Mutating an antibody Fv against a DUF1653 domain-containing protein

A tyrosine, flanked by a lysine and a proline, sits in a highly charged loop of the DUF1653 domain-containing protein from Faecalibaculum rodentium. This loop forms much of the site facing our antibody Fv. All structures and binding effects here are model predictions, and experiments might show something different.

Target sequence: MSCIGFDTLHIGGQYRHFKGDVYTVIGAANDVDDMNSPLVVYMDASGILWARRLSDFMSEVDREKYPDADQDTRFKYIGERVEAV

Starting Fv: VH: QVQLQQSGGGLVQPGGSMKIFCAASGFTFSDVDMDWVRQSPEKGLEWVAEIETESHSSETYYAESVKGRFTITRDDSKSRMSLQMNSLRAEDTGIYYCSGFRDGHSYWGQGTTVTVSS VL: DIQLTQTPLSLPVSLGDQASISCRSSQSRTYNGRPATAHWYLQKPGQSPKLLIYKTDNRASGVPDRFSGSGSGTDFTLKISSVEAEDLGVYFCSQTGSDITFGGGTKLEIK

Predicted starting complex, target first:
Amino acid sequence: MSCIGFDTLHIGGQYRHFKGDVYTVIGAANDVDDMNSPLVVYMDASGILWARRLSDFMSEVDREKYPDADQDTRFKYIGERVEAV
Amino acid sequence: QVQLQQSGGGLVQPGGSMKIFCAASGFTFSDVDMDWVRQSPEKGLEWVAEIETESHSSETYYAESVKGRFTITRDDSKSRMSLQMNSLRAEDTGIYYCSGFRDGHSYWGQGTTVTVSS
Amino acid sequence: DIQLTQTPLSLPVSLGDQASISCRSSQSRTYNGRPATAHWYLQKPGQSPKLLIYKTDNRASGVPDRFSGSGSGTDFTLKISSVEAEDLGVYFCSQTGSDITFGGGTKLEIK
């Protein structure tokens, strides 16, 4: 798995998880205990923040388990967040 | 030999809680995403919950019918997973199977009966 | 959500007959040229389900070659070329995409 770095992560963008839920990426964070493995911070529809490794966030769907997934990446960029009013 | 050994289950009143367990042997449990699938005469086979491997942060997923009431967890050091079931309803009655799939190999436990009845 | 409809609900056969079981999905999950797939399980009396066919036409380990799967789009078929006594039970199809669903089952039974 290659780490592409922050220039491929759309901060403030909306991403669809392959199971269907939509998240907004809030930012990326360094891990002071592992500076080679940064974290992505993202927000669910309820406003709760989550974190996972950038390498995992950017990884592909496991086609042995999920052969009919309708996206290739675990999180797919689907555009910038549209302000809901 | 490859085995998923289930335990727990039994009779519980509506609104009650129960925890069921699945212990693995004969394969590398930590490499396998794990699922709970239940079976009833009325609904047949129904997927209930999934927990992914640690490489995907052990992320959990739930069927809409159980979301907020059930919690799936795994302990890879003990090759075990569990399902905590809260606020149980009559429609949760069934046989619960733990299951996994990796590289063309399918793993199923023997089933655990959960009965939700007054 | 994908719904899977199996036909027939019950399939009486004589030993040695060919058997054919159908599974229809409510929509195709073709993506990027990847055809939609289905999986097949057998549940023998008193046992848990066992995988027979995965990704439409791949036999699971230890499954005899009298079992074959086919299909595309929304229509999938399991065939048994010559039914044996150990083949009796309930057959389920399933599909895995963003959701995981099972068909209602087909009981294979002796006449």

Binder residues are marked HC (heavy chain) or LC (light chain) and numbered sequentially along each chain, while unmarked residues belong to the target. Each mutant is built on and compared with the parent, the best design so far. Its mutations carry forward only if predicted binding improves.

1. With HC E50A + LC P35R, predicted binding weakens. HC Glu50 in CDR-H2 forms salt bridges with Lys19 and Lys65, and both hydrogen-bonds to and packs against Tyr66. Alanine keeps none of this. LC position 35 only grazes Asp68 either way, so the lost glutamate is the likelier cause, though the pair is not separated.

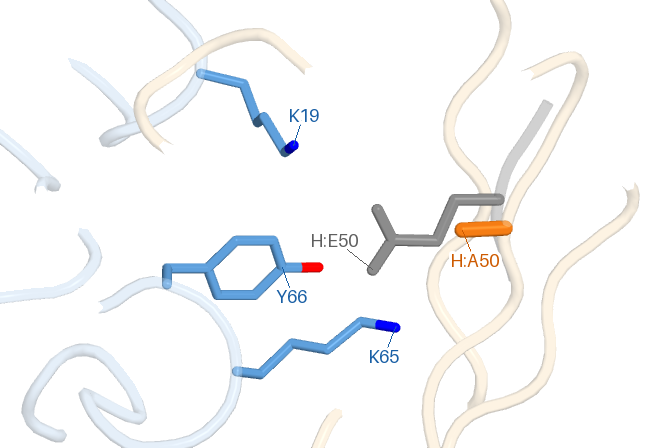
HC E50A beside Lys19, Lys65 and Tyr66, with the old side chain gray, the new one orange and target residues blue. These views use one predicted model apiece and draw its polar contacts as dashes; the discussion ignores those that don't recur across predictions.

2. For the LC Y31S mutant, binding is expected to persist unchanged. LC Tyr31 in CDR-L1 lies against Asp70 and Gln71. Serine still touches Asp70 and hydrogen-bonds to Arg63 and the Ala69 backbone, so polar contacts may make up for the missing ring.

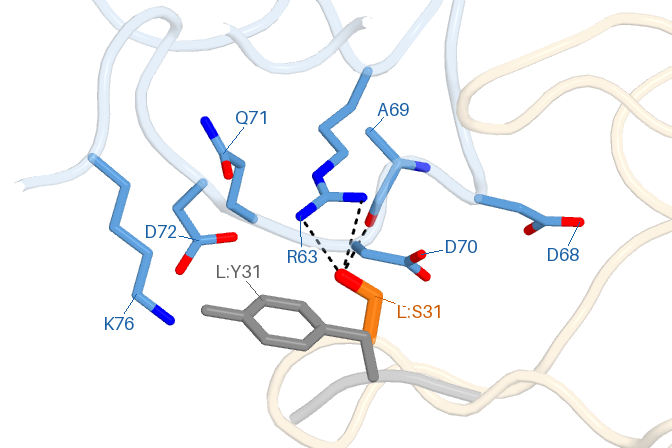
LC Y31S with Arg63, Ala69, Asp70 and Gln71.

3. Relative to the parent, HC H56Y is predicted to bind worse. HC His56 in CDR-H2 packs against Asp56 and Arg74 and hydrogen-bonds to both. Tyrosine keeps only the Arg74 packing, and HC Glu59 loses its salt bridge to that arginine. HC Ser57 picks up a bond to Asp56, but the compact imidazole seems the better fit.

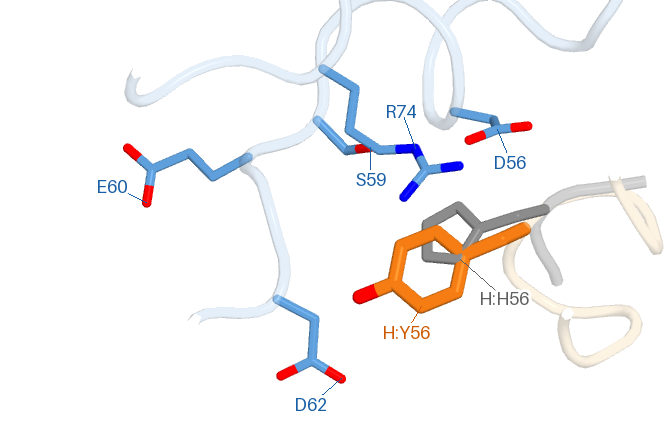
HC H56Y with Asp56 and Arg74.

4. The mutations LC Y31S + LC I100V leave predicted affinity steady. Serine again trades ring packing for hydrogen bonds to Arg63 and the Ala69 backbone. LC Ile100 in CDR-L3 only brushes Lys19, so shortening it to valine gives up little.

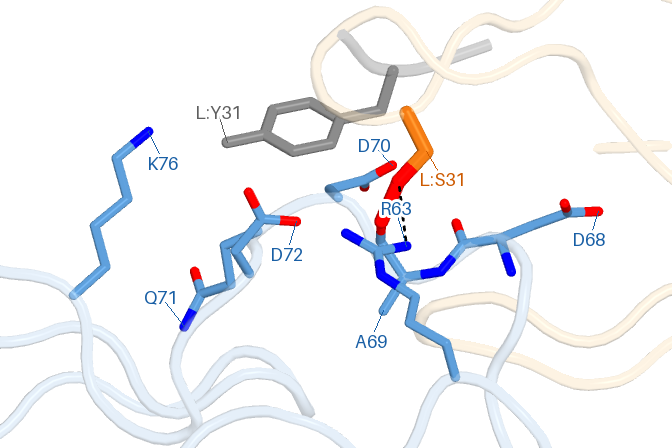
LC Y31S near Arg63, Ala69, Asp70 and Gln71.

5. With HC E52R + HC S55A, predicted binding weakens sharply, and the model cannot place the Fv reliably. In the parent's CDR-H2, HC Glu52 pairs with Arg74, while HC Ser55 hardly reaches Asp56. Setting arginine against arginine is a plausible cause, but no structure confirms it and the two mutations are not tested apart.

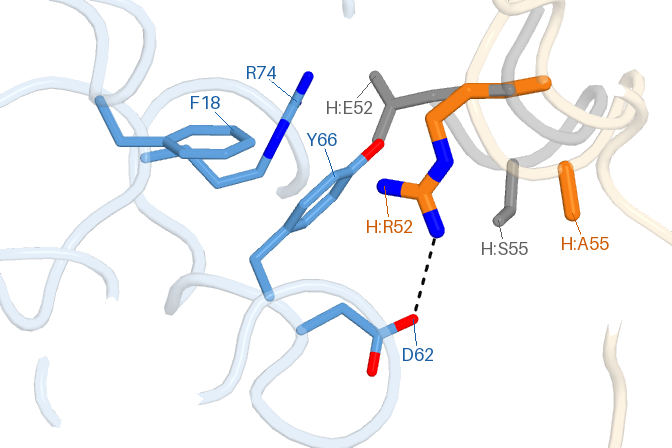
HC E52R + HC S55A with Phe18, Asp62, Tyr66 and Arg74.

6. For the LC R34F mutant, binding is expected to deteriorate. LC Arg34 in CDR-L1 rests against the like-charged Arg63 but forms a salt bridge with Asp72. Phenylalanine keeps the packing and loses the bridge, and heavy-chain bridges to Lys65 and Asp62 also disappear. These losses apparently outweigh any relief from repulsion.

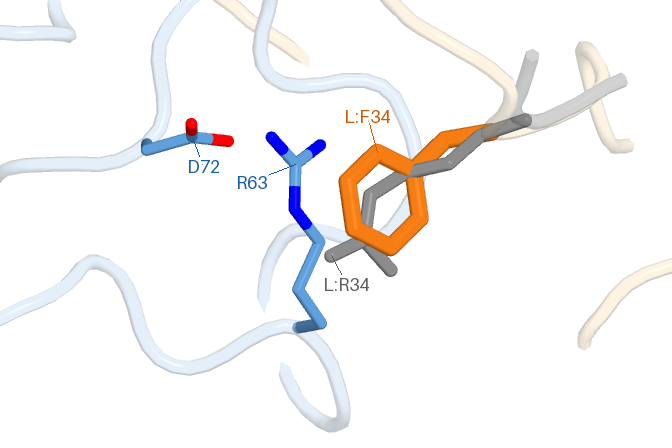
LC R34F with Arg63 and Asp72.

7. Relative to the parent, HC D33S + HC R102K is predicted to bind better, and it becomes the new parent. Serine removes a CDR-H1 negative charge close to Asp62 and only skims Lys65. In CDR-H3, lysine gives up the arginine's salt bridge to Asp62, and LC Lys55 loses its bridge to Glu64. Reduced repulsion could explain a gain despite these losses, although neither mutation is isolated.

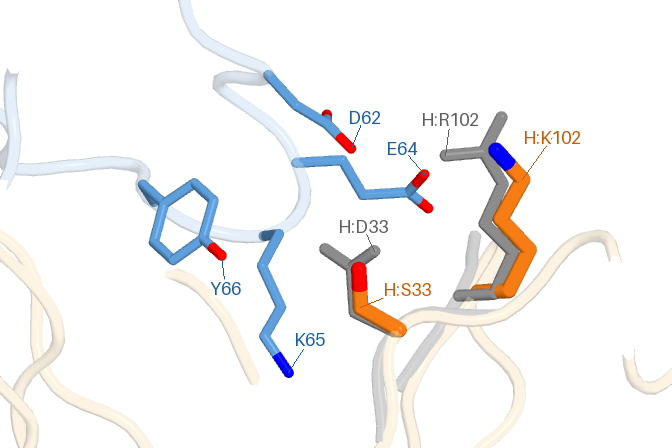
HC D33S + HC R102K with Asp62, Glu64 and Lys65.

8. The mutations HC E50Y + LC Y31Q lower predicted affinity steeply, leaving no trustworthy model of the complex. They replace the glutamate that holds Lys19, Lys65 and Tyr66, and the ring now lying along Asp70, Gln71 and Asp72. Since LC position 31 tolerates serine, suspicion falls mainly on the bulky, uncharged residue at HC position 50.

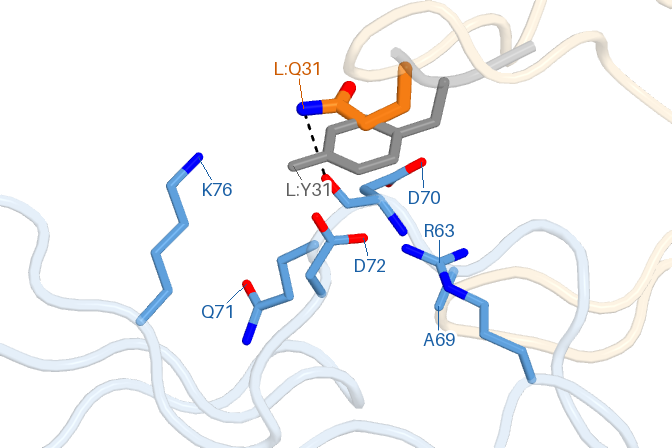
LC Y31Q with Asp70, Gln71 and Asp72.

9. With HC S55K + HC K102R + LC Y31S, predicted binding holds steady. The restored arginine forms salt bridges with Asp62 and Glu64, the serine makes its familiar hydrogen bonds, and HC Lys55 stays at the fringe of Asp56. That arginine can return without evident cost hints that HC D33S drove the gain in mutant 7.

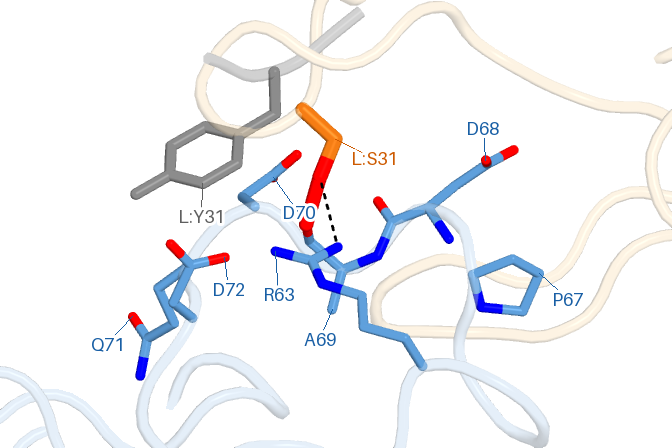
LC Y31S with Arg63, Ala69 and Asp70 to Asp72.

10. For the LC T37I mutant, binding is expected to deteriorate. LC Thr37 in CDR-L1 hydrogen-bonds to Asp68 through both backbone and side chain. Isoleucine keeps the backbone bond and packs against Pro67 and Asp68, but has no hydroxyl to offer. Neighboring contacts with Glu64 and Pro67 also slip. A carboxylate here seems to prefer a polar partner.

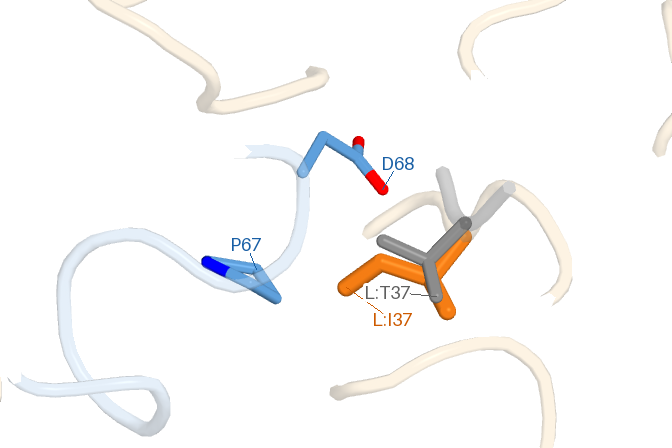
LC T37I with Pro67 and Asp68.

11. Relative to the parent, HC D35E + LC R29G + LC P35V is predicted to bind about the same. Glutamate preserves the salt bridge from CDR-H1 to Lys65, suggesting that either acid can serve. In CDR-L1, glycine drops the arginine's packing on Asp68, which valine, like proline, scarcely touches. Elsewhere, salt bridges to Glu64 and Lys19 appear while one to Arg74 goes.

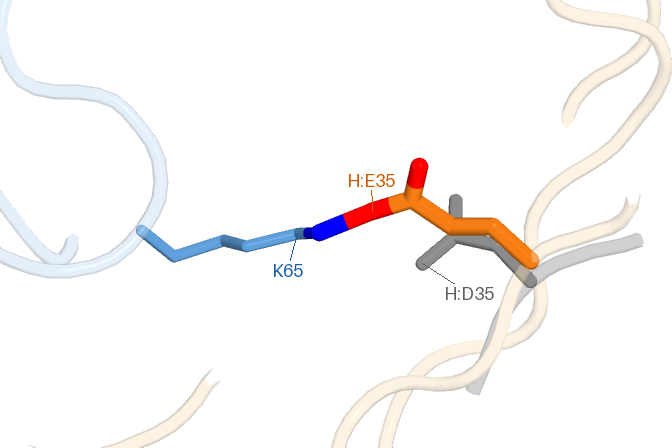
HC D35E with Lys65.

12. The mutation LC G97K raises predicted affinity and is carried forward. LC Gly97 in CDR-L3 makes only glancing contact with Tyr66, Asp68 and Ala69. Lysine packs along Asp68 and Asp70 and forms a salt bridge with the latter, while LC Asp99 gains one with Lys19. A long, positive side chain appears well matched to this acidic stretch.

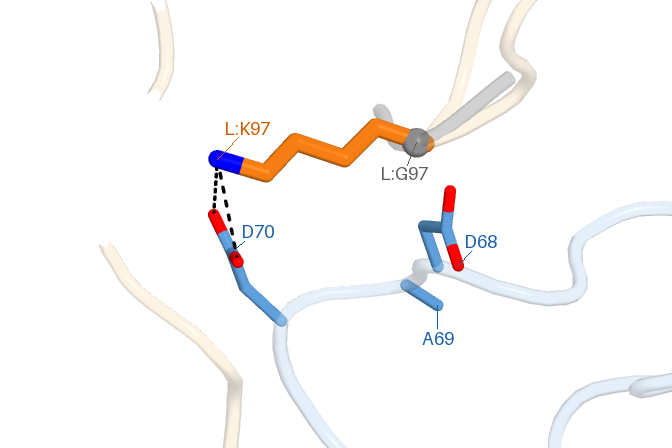
LC G97K with Asp68, Ala69 and Asp70.

13. With HC D103N + LC T96V + LC S98A, predicted binding improves, giving a new parent. Asparagine removes a CDR-H3 negative charge beside Glu64, though a backbone hydrogen bond to that residue goes too. In CDR-L3, valine keeps the Tyr66 packing and the backbone bond to Asp68, and alanine keeps the backbone bond and packing with Lys19. LC Gln27 gains a hydrogen bond to Asp68. Less repulsion is a reasonable explanation, but the credit cannot be divided.

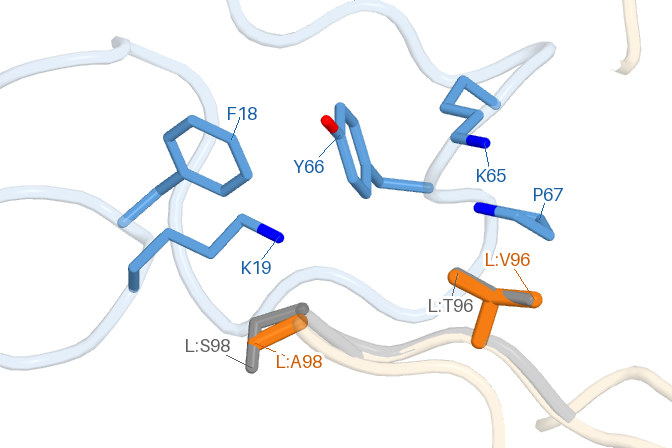
LC T96V + LC S98A with Lys19, Tyr66 and Pro67.

14. For the HC S55E + LC T30N + LC Y31E mutant, binding is expected to persist unchanged. HC Glu55 adds a backbone hydrogen bond to Arg53, and LC position 30 remains out of contact. LC Glu31 retains only the Asp70 part of the tyrosine's packing. The contacts do not explain why another acid is tolerated beside these aspartates.

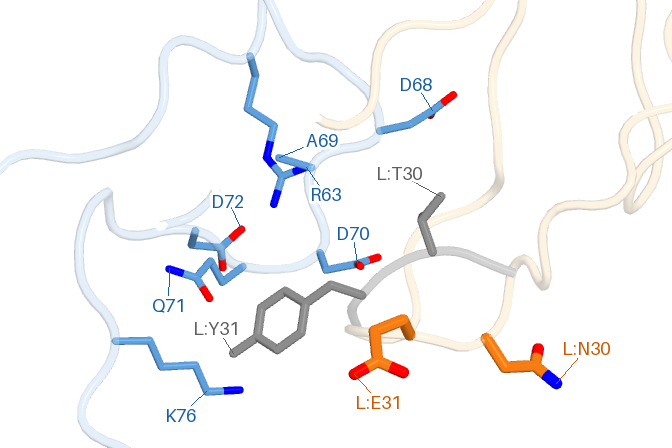
LC Y31E + LC T30N with Asp70, Gln71 and Asp72.

15. Relative to the parent, HC D35N is predicted to bind worse. Asparagine is close to aspartate in shape but neutral, and the salt bridge to Lys65 vanishes. A new hydrogen bond from HC Ser33 to that lysine seems a poor substitute. Together with the tolerated glutamate in mutant 11, this points to charge as the requirement.

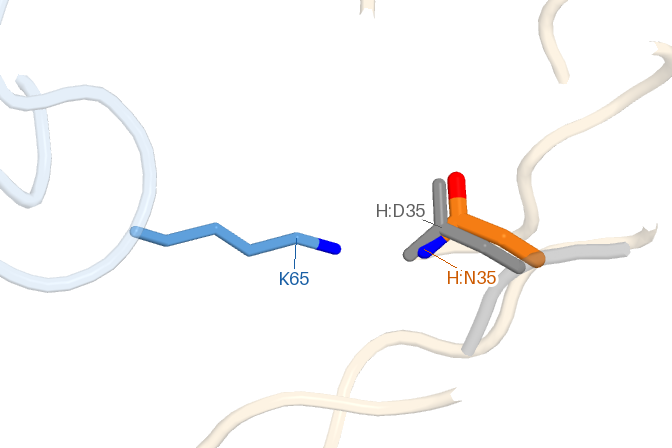
HC D35N with Lys65.

16. The mutations HC G104K + LC T30N leave predicted affinity level. HC Gly104 in CDR-H3 barely reaches Glu64. The lysine hydrogen-bonds to it through the backbone, as HC Asn103 now does, but LC Lys55 loses the Glu64 salt bridge it has regained in the parent. LC Asn30 again has no stable contact.

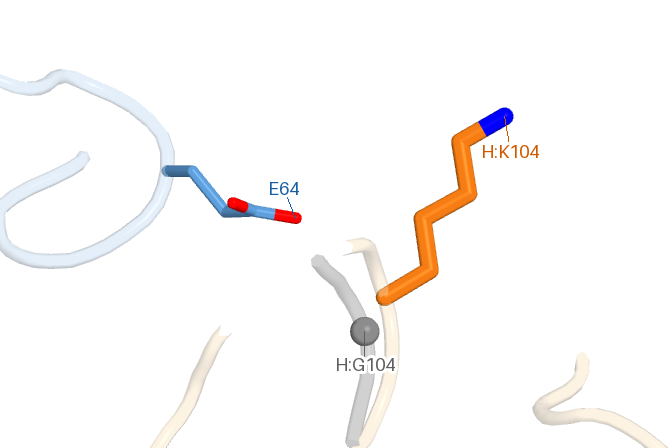
HC G104K with Glu64.

17. With HC G104K alone, predicted binding holds steady. The same backbone bonds to Glu64 replace the same salt bridge, which suggests that LC T30N contributes little. A lysine placed near an acid does not necessarily pair with it.

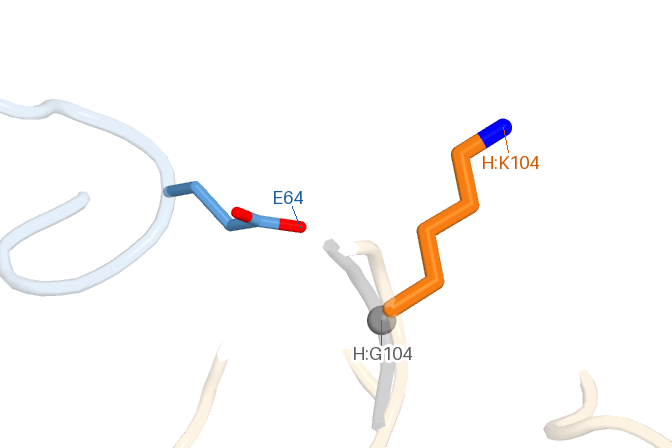
HC G104K beside Glu64.

18. For the HC F101Y mutant, binding is expected to stay the same. Either ring at this CDR-H3 position packs against Glu64, and the added hydroxyl finds no hydrogen-bonding partner on the target.

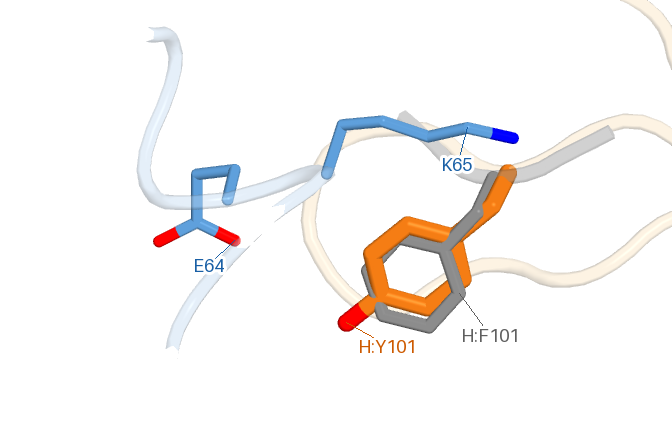
HC F101Y with Glu64 and Lys65.

The best design overall is mutant 13, carrying HC D33S + R102K + D103N and LC T96V + G97K + S98A. Its interface is modelled confidently, and it is predicted to bind far better than the starting Fv.

Final Fv: VH: QVQLQQSGGGLVQPGGSMKIFCAASGFTFSDVSMDWVRQSPEKGLEWVAEIETESHSSETYYAESVKGRFTITRDDSKSRMSLQMNSLRAEDTGIYYCSGFKNGHSYWGQGTTVTVSS VL: DIQLTQTPLSLPVSLGDQASISCRSSQSRTYNGRPATAHWYLQKPGQSPKLLIYKTDNRASGVPDRFSGSGSGTDFTLKISSVEAEDLGVYFCSQVKADITFGGGTKLEIK

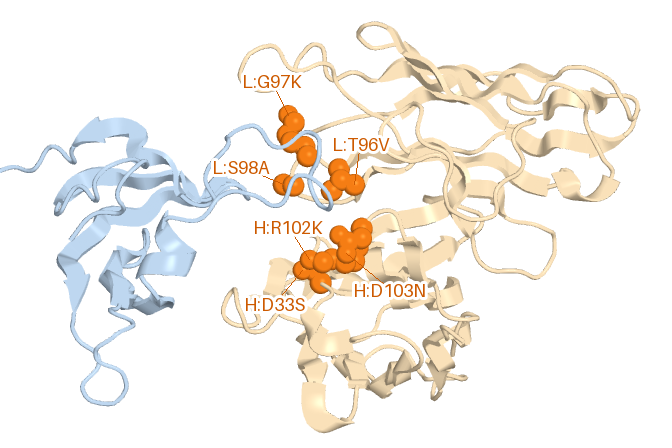
The final complex, with the target pale blue, the binder pale orange and side chains that differ from the start as orange spheres.

The predictions favor a binder that matches this target's charges patch by patch. The basic residues call for acids: HC Asp35 (or glutamate) for Lys65, HC Glu50 for Lys19, HC Glu52 for Arg74 and HC Glu59 for Arg52. The acidic residues call for bases: LC Lys97 for Asp70, LC Arg34 for Asp72 and LC Lys55 for Glu64.

Among these charges, the models favor hydrogen-bonding side chains at HC His56, facing Asp56 and Arg74, and at LC Thr37, facing Asp68. Packing comes from HC Tyr61 against His17 and Lys19, an aromatic ring at HC position 101 against Glu64, and small residues at LC positions 96 and 98 against Tyr66 and Lys19. LC position 31 is permissive.

The predictions argue against neutralizing HC Asp35 or swapping the polar contacts of HC His56, LC Arg34 and LC Thr37 for packing alone. On the less direct evidence of combined mutations, they also discourage removing the acids at HC positions 50 and 52, or keeping those at HC positions 33 and 103, where they face the target's own carboxylates.